# Design review: an antibody Fv against a BrnT family toxin

The binder covers a patch of helix, strand and loop on a BrnT family toxin from Pseudomonadota. Acidic side chains lie among aromatic and aliphatic ones on this surface, which extends to the toxin's C-terminal tail. Every structure described here, and every gain, loss or lack of change, is estimated by computation rather than measured.

Target sequence: MEITFDPAKDATNKRKHGCSLADAARFDWDTLIYEVDSRFDYGETRYRGLGYIGDRLHQVGFTFEGEAFRAISLRKANRREVRAYEQGNAST

Starting design: VH: EVQLVESGGGLVQPGRSLRLSCAASGFTISSYSMNWVRQAPGKGLEWVSGINKIAGTTSYADSVQGRFTISRDNGKNSLYLQMNSLRAEDTALYFCAKRGEGFVGDKAFDVWGQGTMVTVSS VL: QSELTQPRSVSGSPGQSVTISCTGSSSMNKASDPVHWYQQHPGKAPKLLISGVKHRASGVPDRFSGSKSGNTASLTISGLQAEDEADYYCQSYNRSKKTWVFGTGTDVTVL

Modelled complex:
Amino acid sequence: MEITFDPAKDATNKRKHGCSLADAARFDWDTLIYEVDSRFDYGETRYRGLGYIGDRLHQVGFTFEGEAFRAISLRKANRREVRAYEQGNAST
Amino acid sequence: EVQLVESGGGLVQPGRSLRLSCAASGFTISSYSMNWVRQAPGKGLEWVSGINKIAGTTSYADSVQGRFTISRDNGKNSLYLQMNSLRAEDTALYFCAKRGEGFVGDKAFDVWGQGTMVTVSS
Amino acid sequence: QSELTQPRSVSGSPGQSVTISCTGSSSMNKASDPVHWYQQHPGKAPKLLISGVKHRASGVPDRFSGSKSGNTASLTISGLQAEDEADYYCQSYNRSKKTWVFGTGTDVTVL
């Protein structure tokens, strides 16, 4: 298992959302659902996902680098995202 | 073609051990979360154990915790279930199942083997 | 101690609709994890029908549909056909125990 992140992105994530990208290592991976994030052309395949860290649903932006999970953004899910998750949807 | 083939079932006495194997073809086993599910004759499905693709974290149903061990051998593209201290209530058809990856439906067990029968009896 | 409870059996005539409920116990009462549905014909391995509450697996006819309201998921089979006679299981994840859970199973009979 390998979780990676860019330290500059981590600093931005802490400032914007109050949590570290390193917290992605604490996902209960059996709860994670995700889809391709096609909102922009990122120059790589990126994903948006919803999954639990502890008792809180979180939204994660990520990509795969080989078999490594590279976290790009991480925040607590809002209520709309929680309702979507309960209906089996990753995006809102 | 994606396939899972279980083997290693048989008749064993209570208190003995047995090791089940699940050979995967058409995909790389380490790229997916893998599970064992059992079904006692005439009964419903019972999840037994799983191994997570990302963290390699193992999990077990309460009924088998401490007695069963899930593992995988990436070189042989195979999943295993070591079953120790077998009891009569462990008698069941044992399935290997693959979870999908990624999209919302991919948490489901999307590929199943045909099962291998374990009978625990004196 | 069933964490996901289904009716033991339901029946319908060809062309009718049947609905199978799947209700979580209090330990499953967090309405947070998606529910999946499987069909199992006698002597066969289970087959995925519905993933993530409502998403039909590839090749599954649109007469199968899923929904969820509160702590109860439902599978509806409309236009019931003889080949729909089988056992049906719901499935979800217990986050507290970190275990996958299958429902008690429902025997669907086509009259």

Numbering runs sequentially along each chain. Binder residues are marked heavy or light, and all others belong to the target. Each round makes one replacement in the running best and is compared with it.

## Round 1: D to N at light position 33

Light D33, in CDR-L1, has no steady contact with the target. With N there, predicted affinity holds about level, and the starting design remains the running best. The amide only grazes T31 and Y85, so the charge here probably matters little.

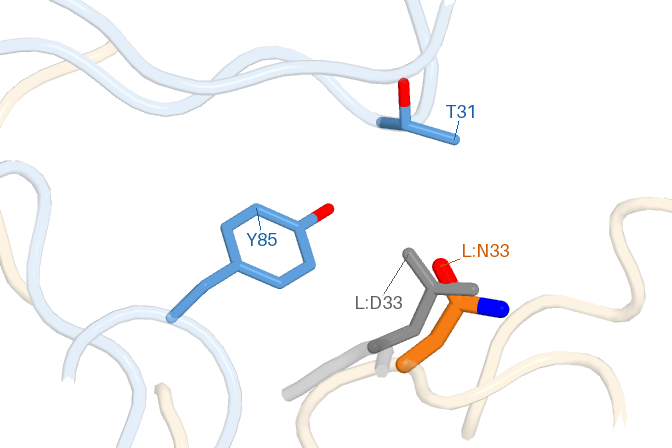
D to N at light position 33, with the old side chain in gray, the new one in orange, and target residues T31 and Y85 in blue. These views use one predicted model apiece and draw its polar contacts as dashes; only those that persist from model to model count as bonds in the text.

## Round 2: H to N at light position 55

In CDR-L2, light H55 hydrogen bonds to N89 and the backbone of G88 in the target's tail. The N variant is predicted to bind about equally well and is not kept. It retains only the bond to G88, which suggests that the bond to N89 is dispensable.

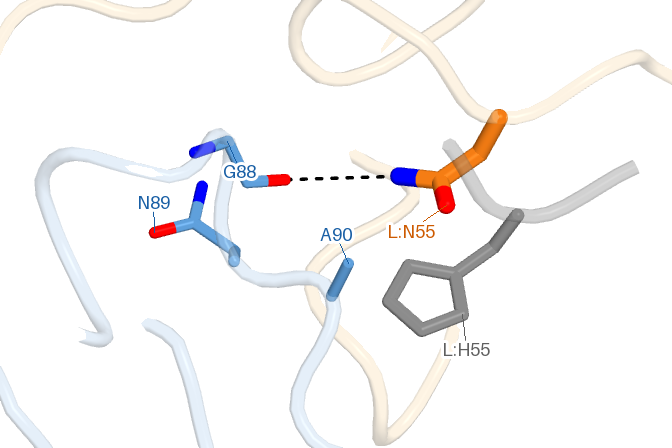
H to N at light position 55, beside target G88, N89 and A90.

## Round 3: R to K at light position 95

Light R95, in CDR-L3, lies against T31 and Y52 and forms a salt bridge with D55. Predicted affinity falls sharply with K, so R stays. The variant cannot be placed reliably on the target. Since K is also positive, charge alone seems insufficient, and the reach and flat guanidinium group of R may be needed too.

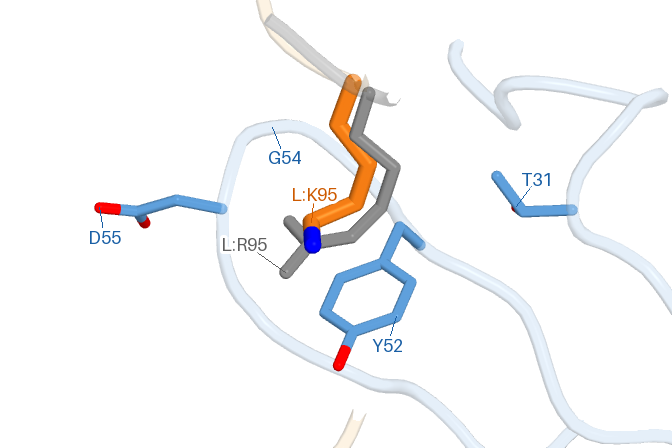
R to K at light position 95, with target T31, Y52 and D55.

## Round 4: A to S at heavy position 55

Heavy A55, in CDR-H2, just brushes M1 and W29. The S variant is a better predicted binder and becomes the running best.

Heavy S55 rests against W29. Elsewhere, heavy I54 gains contact with Y34 and heavy F103 with I33 and A90, while heavy R99 loses its packing against D30. The hydroxyl shows no hydrogen bond to the target, so the benefit may come from how the heavy loops settle in this particular design.

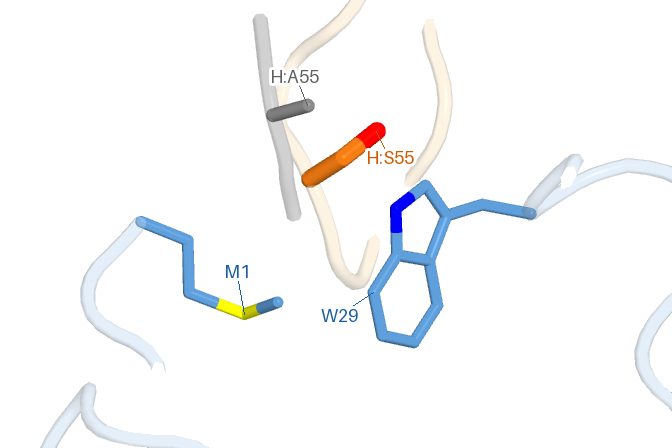
A to S at heavy position 55, next to target M1 and W29.

## Round 5: W to N at light position 100

Light W100, in CDR-L3, makes only glancing contact with D30. With N in its place the design is less likely to bind, by the model, and W is retained.

The new side chain has no steady target contact. Light P34 now meets G88, but heavy F103 loses S91 and light H55 loses its bond to the G88 backbone. The large ring may support the surrounding binder loops, which would explain effects so far from the replacement.

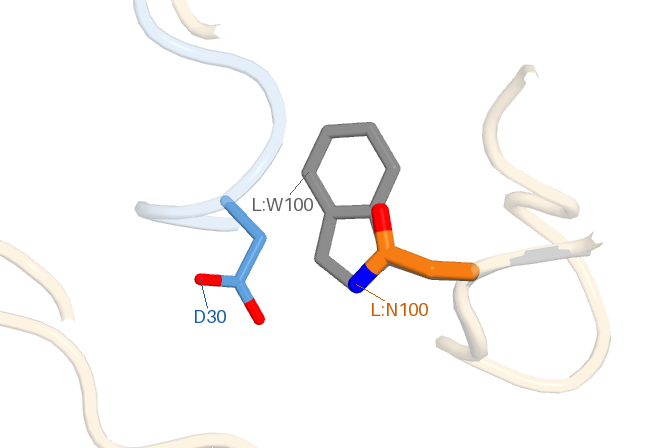
W to N at light position 100, near target D30.

## Round 6: R to Y at light position 95

Y takes the place of light R95, which touches T31 and Y52 and pairs with D55. The result is a far poorer predicted binder and is discarded. No dependable pose emerges. A ring could in principle pack against Y52, but it offers D55 no positive charge, a likely part of the loss.

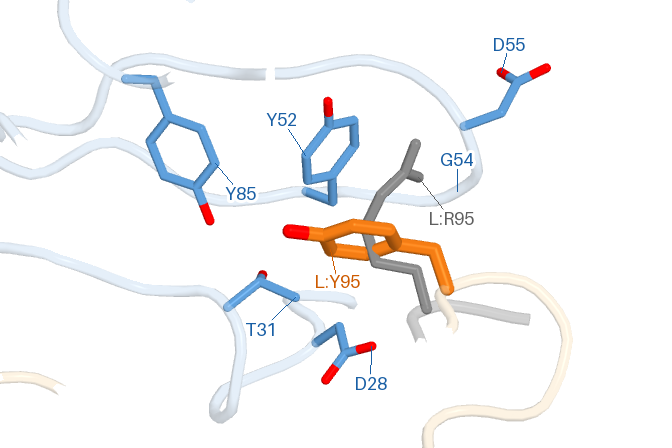
R to Y at light position 95, among target residues including T31, Y52 and D55.

## Round 7: F to R at heavy position 103

Heavy F103, in CDR-H3, packs against I33, Y34, E35, A90 and S91. Replacing it with R leaves predicted affinity about the same, and the running best keeps F.

Heavy R103 merely skims E35 and G88. Light S32 gains a hydrogen bond to Y52, while light H55 loses its bond to the G88 backbone. The contacts do not explain why giving up so much packing costs so little.

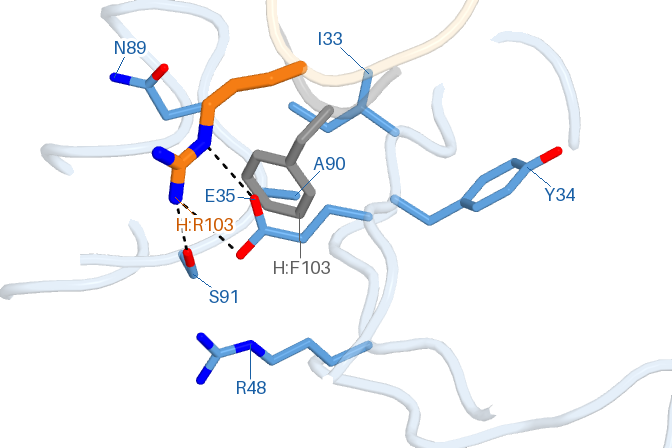
F to R at heavy position 103, with target residues including I33, Y34, E35, A90 and S91.

## Round 8: A to K at light position 31

In the running best, light A31 of CDR-L1 makes no consistent target contact. The K variant is about as likely to bind, by the model, and is set aside. Light K31 lies against E86 as light S32 loses its contact with that residue, so one contact may simply substitute for another.

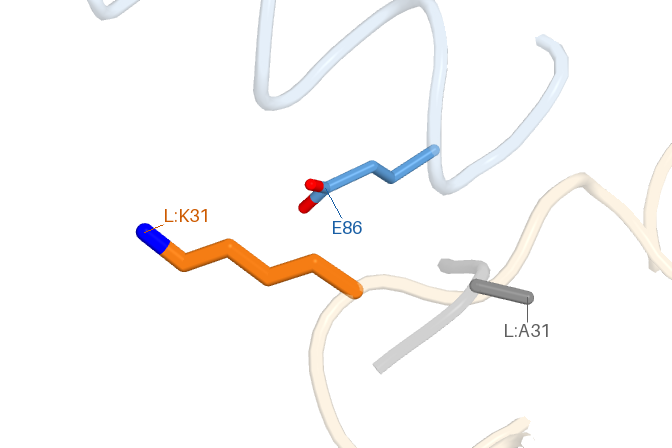
A to K at light position 31 near target E86, with the old binder laid onto the new pose.

## Round 9: Y to L at light position 93

Light Y93, in CDR-L3, hydrogen bonds to D28 and sits against D28, D30 and T31. With L, the design is predicted to bind far worse, and Y stays. The model finds no trustworthy arrangement of the complex. L is hydrophobic but lacks both the flat ring and the hydroxyl, and either absence could account for the drop.

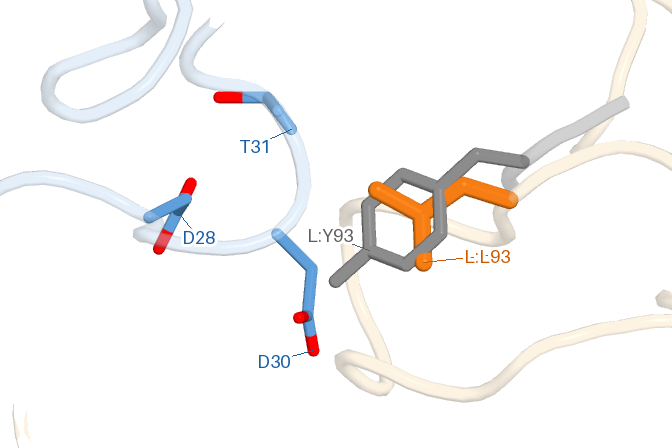
Y to L at light position 93, beside target D28, D30 and T31.

## Round 10: R to S at light position 95

A small polar S replaces light R95, the partner of T31, Y52 and D55. Predicted affinity falls steeply, and the replacement is dropped. The pose is too uncertain to assign contacts, but a short, neutral side chain presumably supplies neither the packing nor the salt bridge.

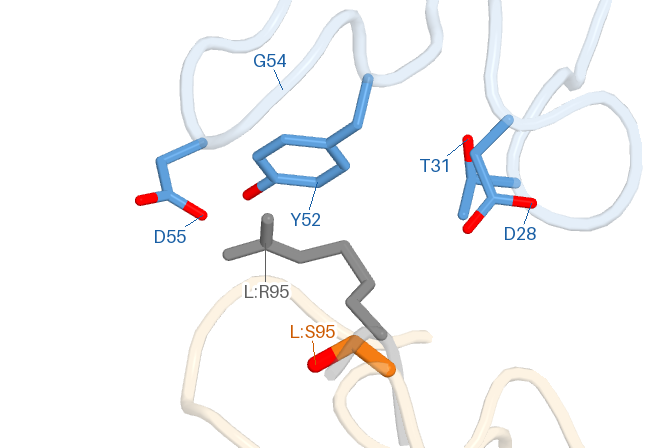
R to S at light position 95, with target residues including T31, Y52 and D55.

## Round 11: Y to V at light position 93

Here V replaces light Y93, which covers D28, D30 and T31 and bonds to D28. By the model, this variant is much less likely to bind, so the running best is unchanged. It has no reliable pose. Shorter than L and equally unable to form a side-chain hydrogen bond, V probably leaves the same needs unmet.

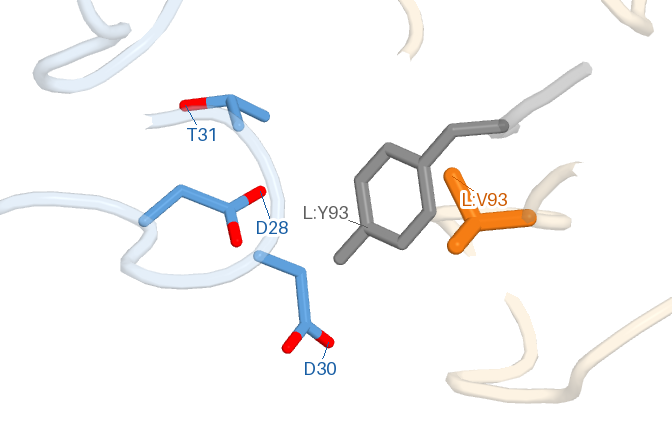
Y to V at light position 93, near target D28, D30 and T31.

## Round 12: H to N at light position 55

In the design carrying heavy S55, light H55 hydrogen bonds to the G88 backbone. Predicted affinity is essentially unchanged with N, and H remains. Light N55 makes the same backbone bond, so an amide apparently serves as well as the imidazole ring.

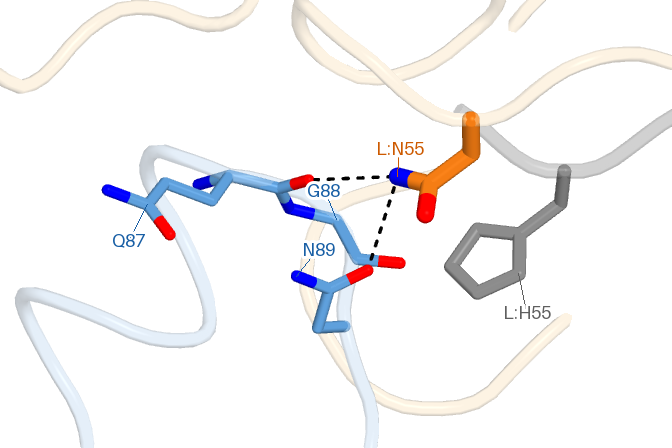
H to N at light position 55, alongside target Q87, G88 and N89.

## Round 13: K to Q at heavy position 107

Heavy K107, in CDR-H3, leans on I33 and hydrogen bonds to Y85. Predicted affinity rises with Q, which joins heavy S55 in the running best.

Heavy Q107 keeps the I33 contact without the bond to Y85, and light H55 gains packing against N89. One plausible reason for the gain is that a neutral amide is cheaper than a charged amine to shield from water beside the hydrophobic I33.

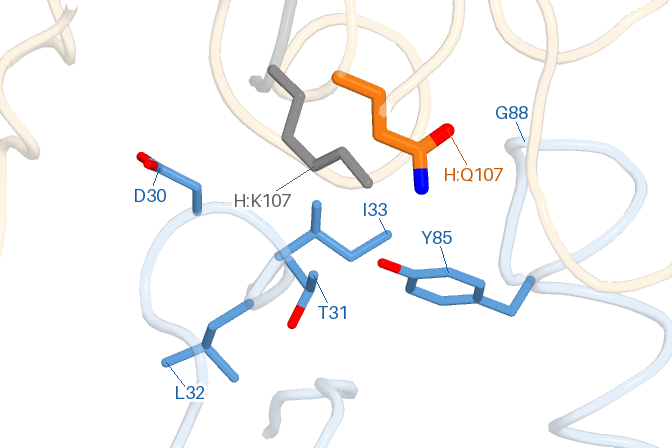
K to Q at heavy position 107, among target residues including I33 and Y85.

## Round 14: R to W at light position 95

W is tried in place of light R95, which still spans T31, Y52 and D55. The variant is predicted to bind much worse and is not carried forward. Its placement on the target is unresolved. A broad, flat side chain without charge seems no more adequate than the charge of K without the shape of R.

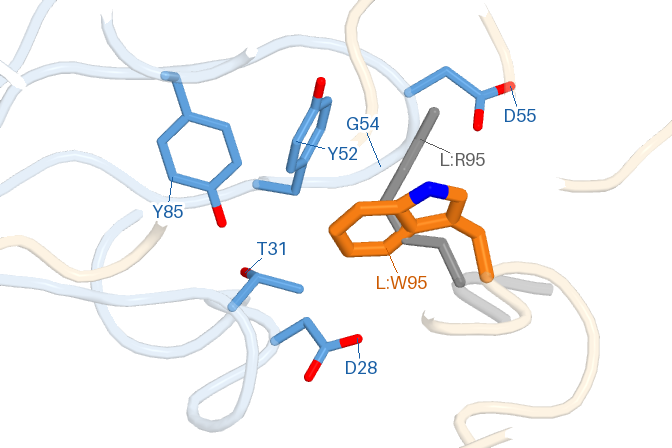
R to W at light position 95 near target T31, Y52 and D55, with the variant laid onto the earlier design's pose.

## Round 15: H to N at light position 55

With heavy Q107 present, light H55 bonds to the Q87 backbone and lies along G88 and N89. N gives a comparable predicted binder, and the running best stands. The bond to Q87 survives while the packing disappears, implying that the ring's contact with the tail adds little.

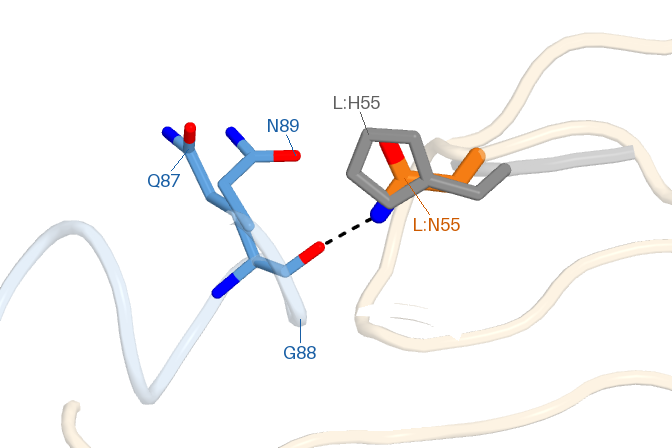
H to N at light position 55, with target Q87, G88 and N89.

## Round 16: D to G at heavy position 106

Heavy D106, in CDR-H3, sits against I33. The G variant is predicted to bind better and becomes the running best, keeping heavy S55 and heavy Q107.

Heavy G106 itself hardly reaches I33. However, heavy K53 gains a hydrogen bond to Y34, heavy Q107 gains one to Y85, and heavy F103 meets R48, while light H55 loses its packing on N89. Removing a carboxylate from beside a hydrophobic residue on an acidic surface may help, as may the backbone freedom of G. This round cannot separate the two.

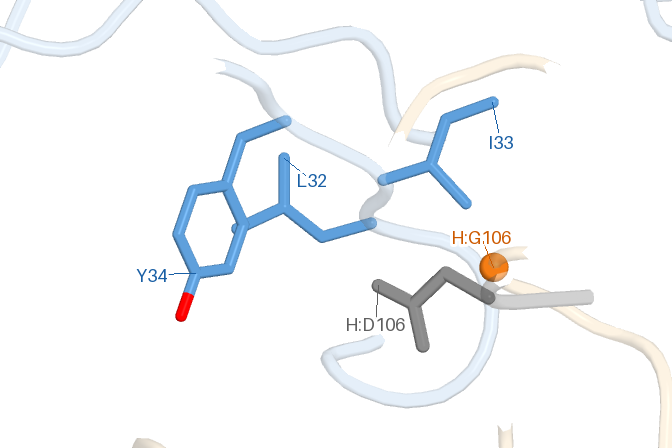
D to G at heavy position 106, beside target L32, I33 and Y34.

## Round 17: D to N at light position 33

Light D33 has no lasting target contact in the running best. With N, the design is predicted to bind about as well, and D is kept. Light N33 brushes Y52 and Y85, and heavy F103 loses contact with S91, changes that are probably too peripheral to matter.

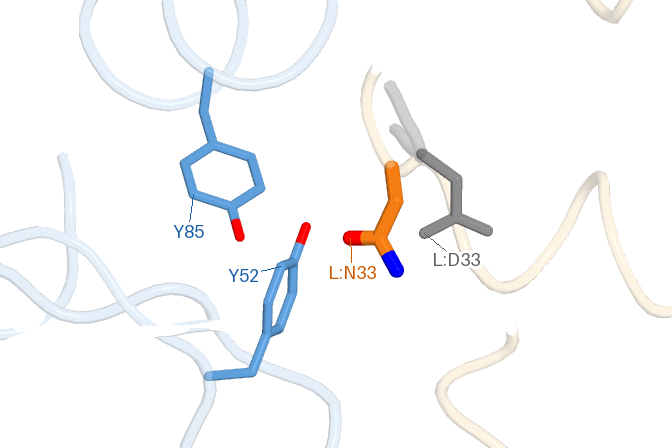
D to N at light position 33, near target Y52 and Y85.

## Round 18: S to A at heavy position 55

Heavy S55 now contacts M1 and W29, and this replacement restores the starting residue. Predicted affinity barely moves, so S stays. Heavy A55 packs against W29, which it only brushed in the starting design. The advantage of S in round 4 therefore seems to depend on context, and the CDR-H3 replacements made since may have rendered it redundant.

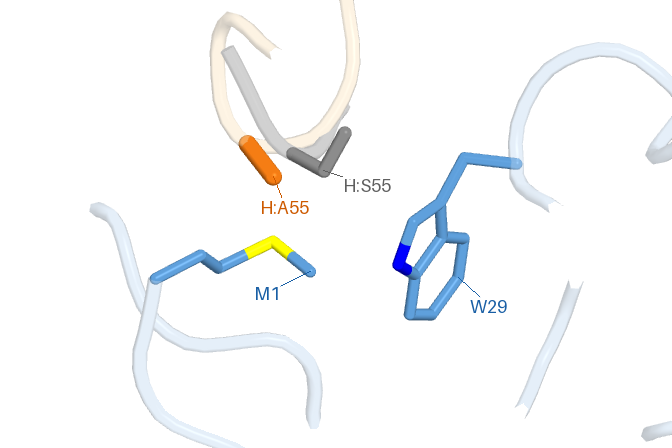
S to A at heavy position 55, with target M1 and W29.

## The resulting design

The best design overall is that of round 16, with three replacements in the heavy chain: A to S at position 55, D to G at position 106 and K to Q at position 107. It is a far better predicted binder than the start, and its interface is modelled with confidence.

Final sequence: VH: EVQLVESGGGLVQPGRSLRLSCAASGFTISSYSMNWVRQAPGKGLEWVSGINKISGTTSYADSVQGRFTISRDNGKNSLYLQMNSLRAEDTALYFCAKRGEGFVGGQAFDVWGQGTMVTVSS VL: QSELTQPRSVSGSPGQSVTISCTGSSSMNKASDPVHWYQQHPGKAPKLLISGVKHRASGVPDRFSGSKSGNTASLTISGLQAEDEADYYCQSYNRSKKTWVFGTGTDVTVL

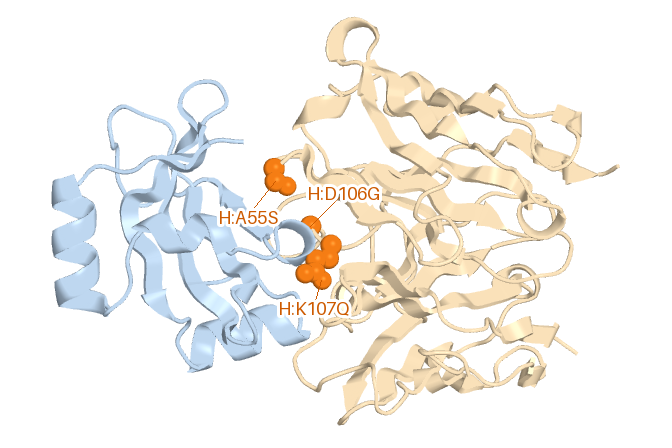
The whole final complex, with the target in pale blue, the binder in pale orange and the side chains that differ from the start as orange spheres.

## What this target wants from a binder

The predictions favor keeping two CDR-L3 residues above all. Light position 95 calls for R, long and positive with a flat tip, to lie against T31 and Y52 and pair with D55. Light position 93 calls for Y, which packs across D28, D30 and T31 and hydrogen bonds to D28. Other aromatic residues are untested there.

In CDR-H3, the predictions favor uncharged residues near I33, with G at heavy position 106 and Q at heavy position 107. Heavy position 55 takes a small side chain against W29, either S or A in the final context. Heavy N52 and heavy R99 make polar contacts with D30, heavy K53 bonds to Y34, and heavy I54 packs against M1, W29, Y34 and F64. These four are never varied, so their importance rests on the modelled structure alone.

Predicted affinity tolerates K at light position 31, N at light positions 33 and 55, and even R in place of the well-packed heavy F103. The replacements to avoid, by the model, are K, Y, S or W at light position 95 and L or V at light position 93, all of which cost heavily. N at light position 100 also lowers predicted affinity, so the bulky W is worth keeping despite its slight contact with the target.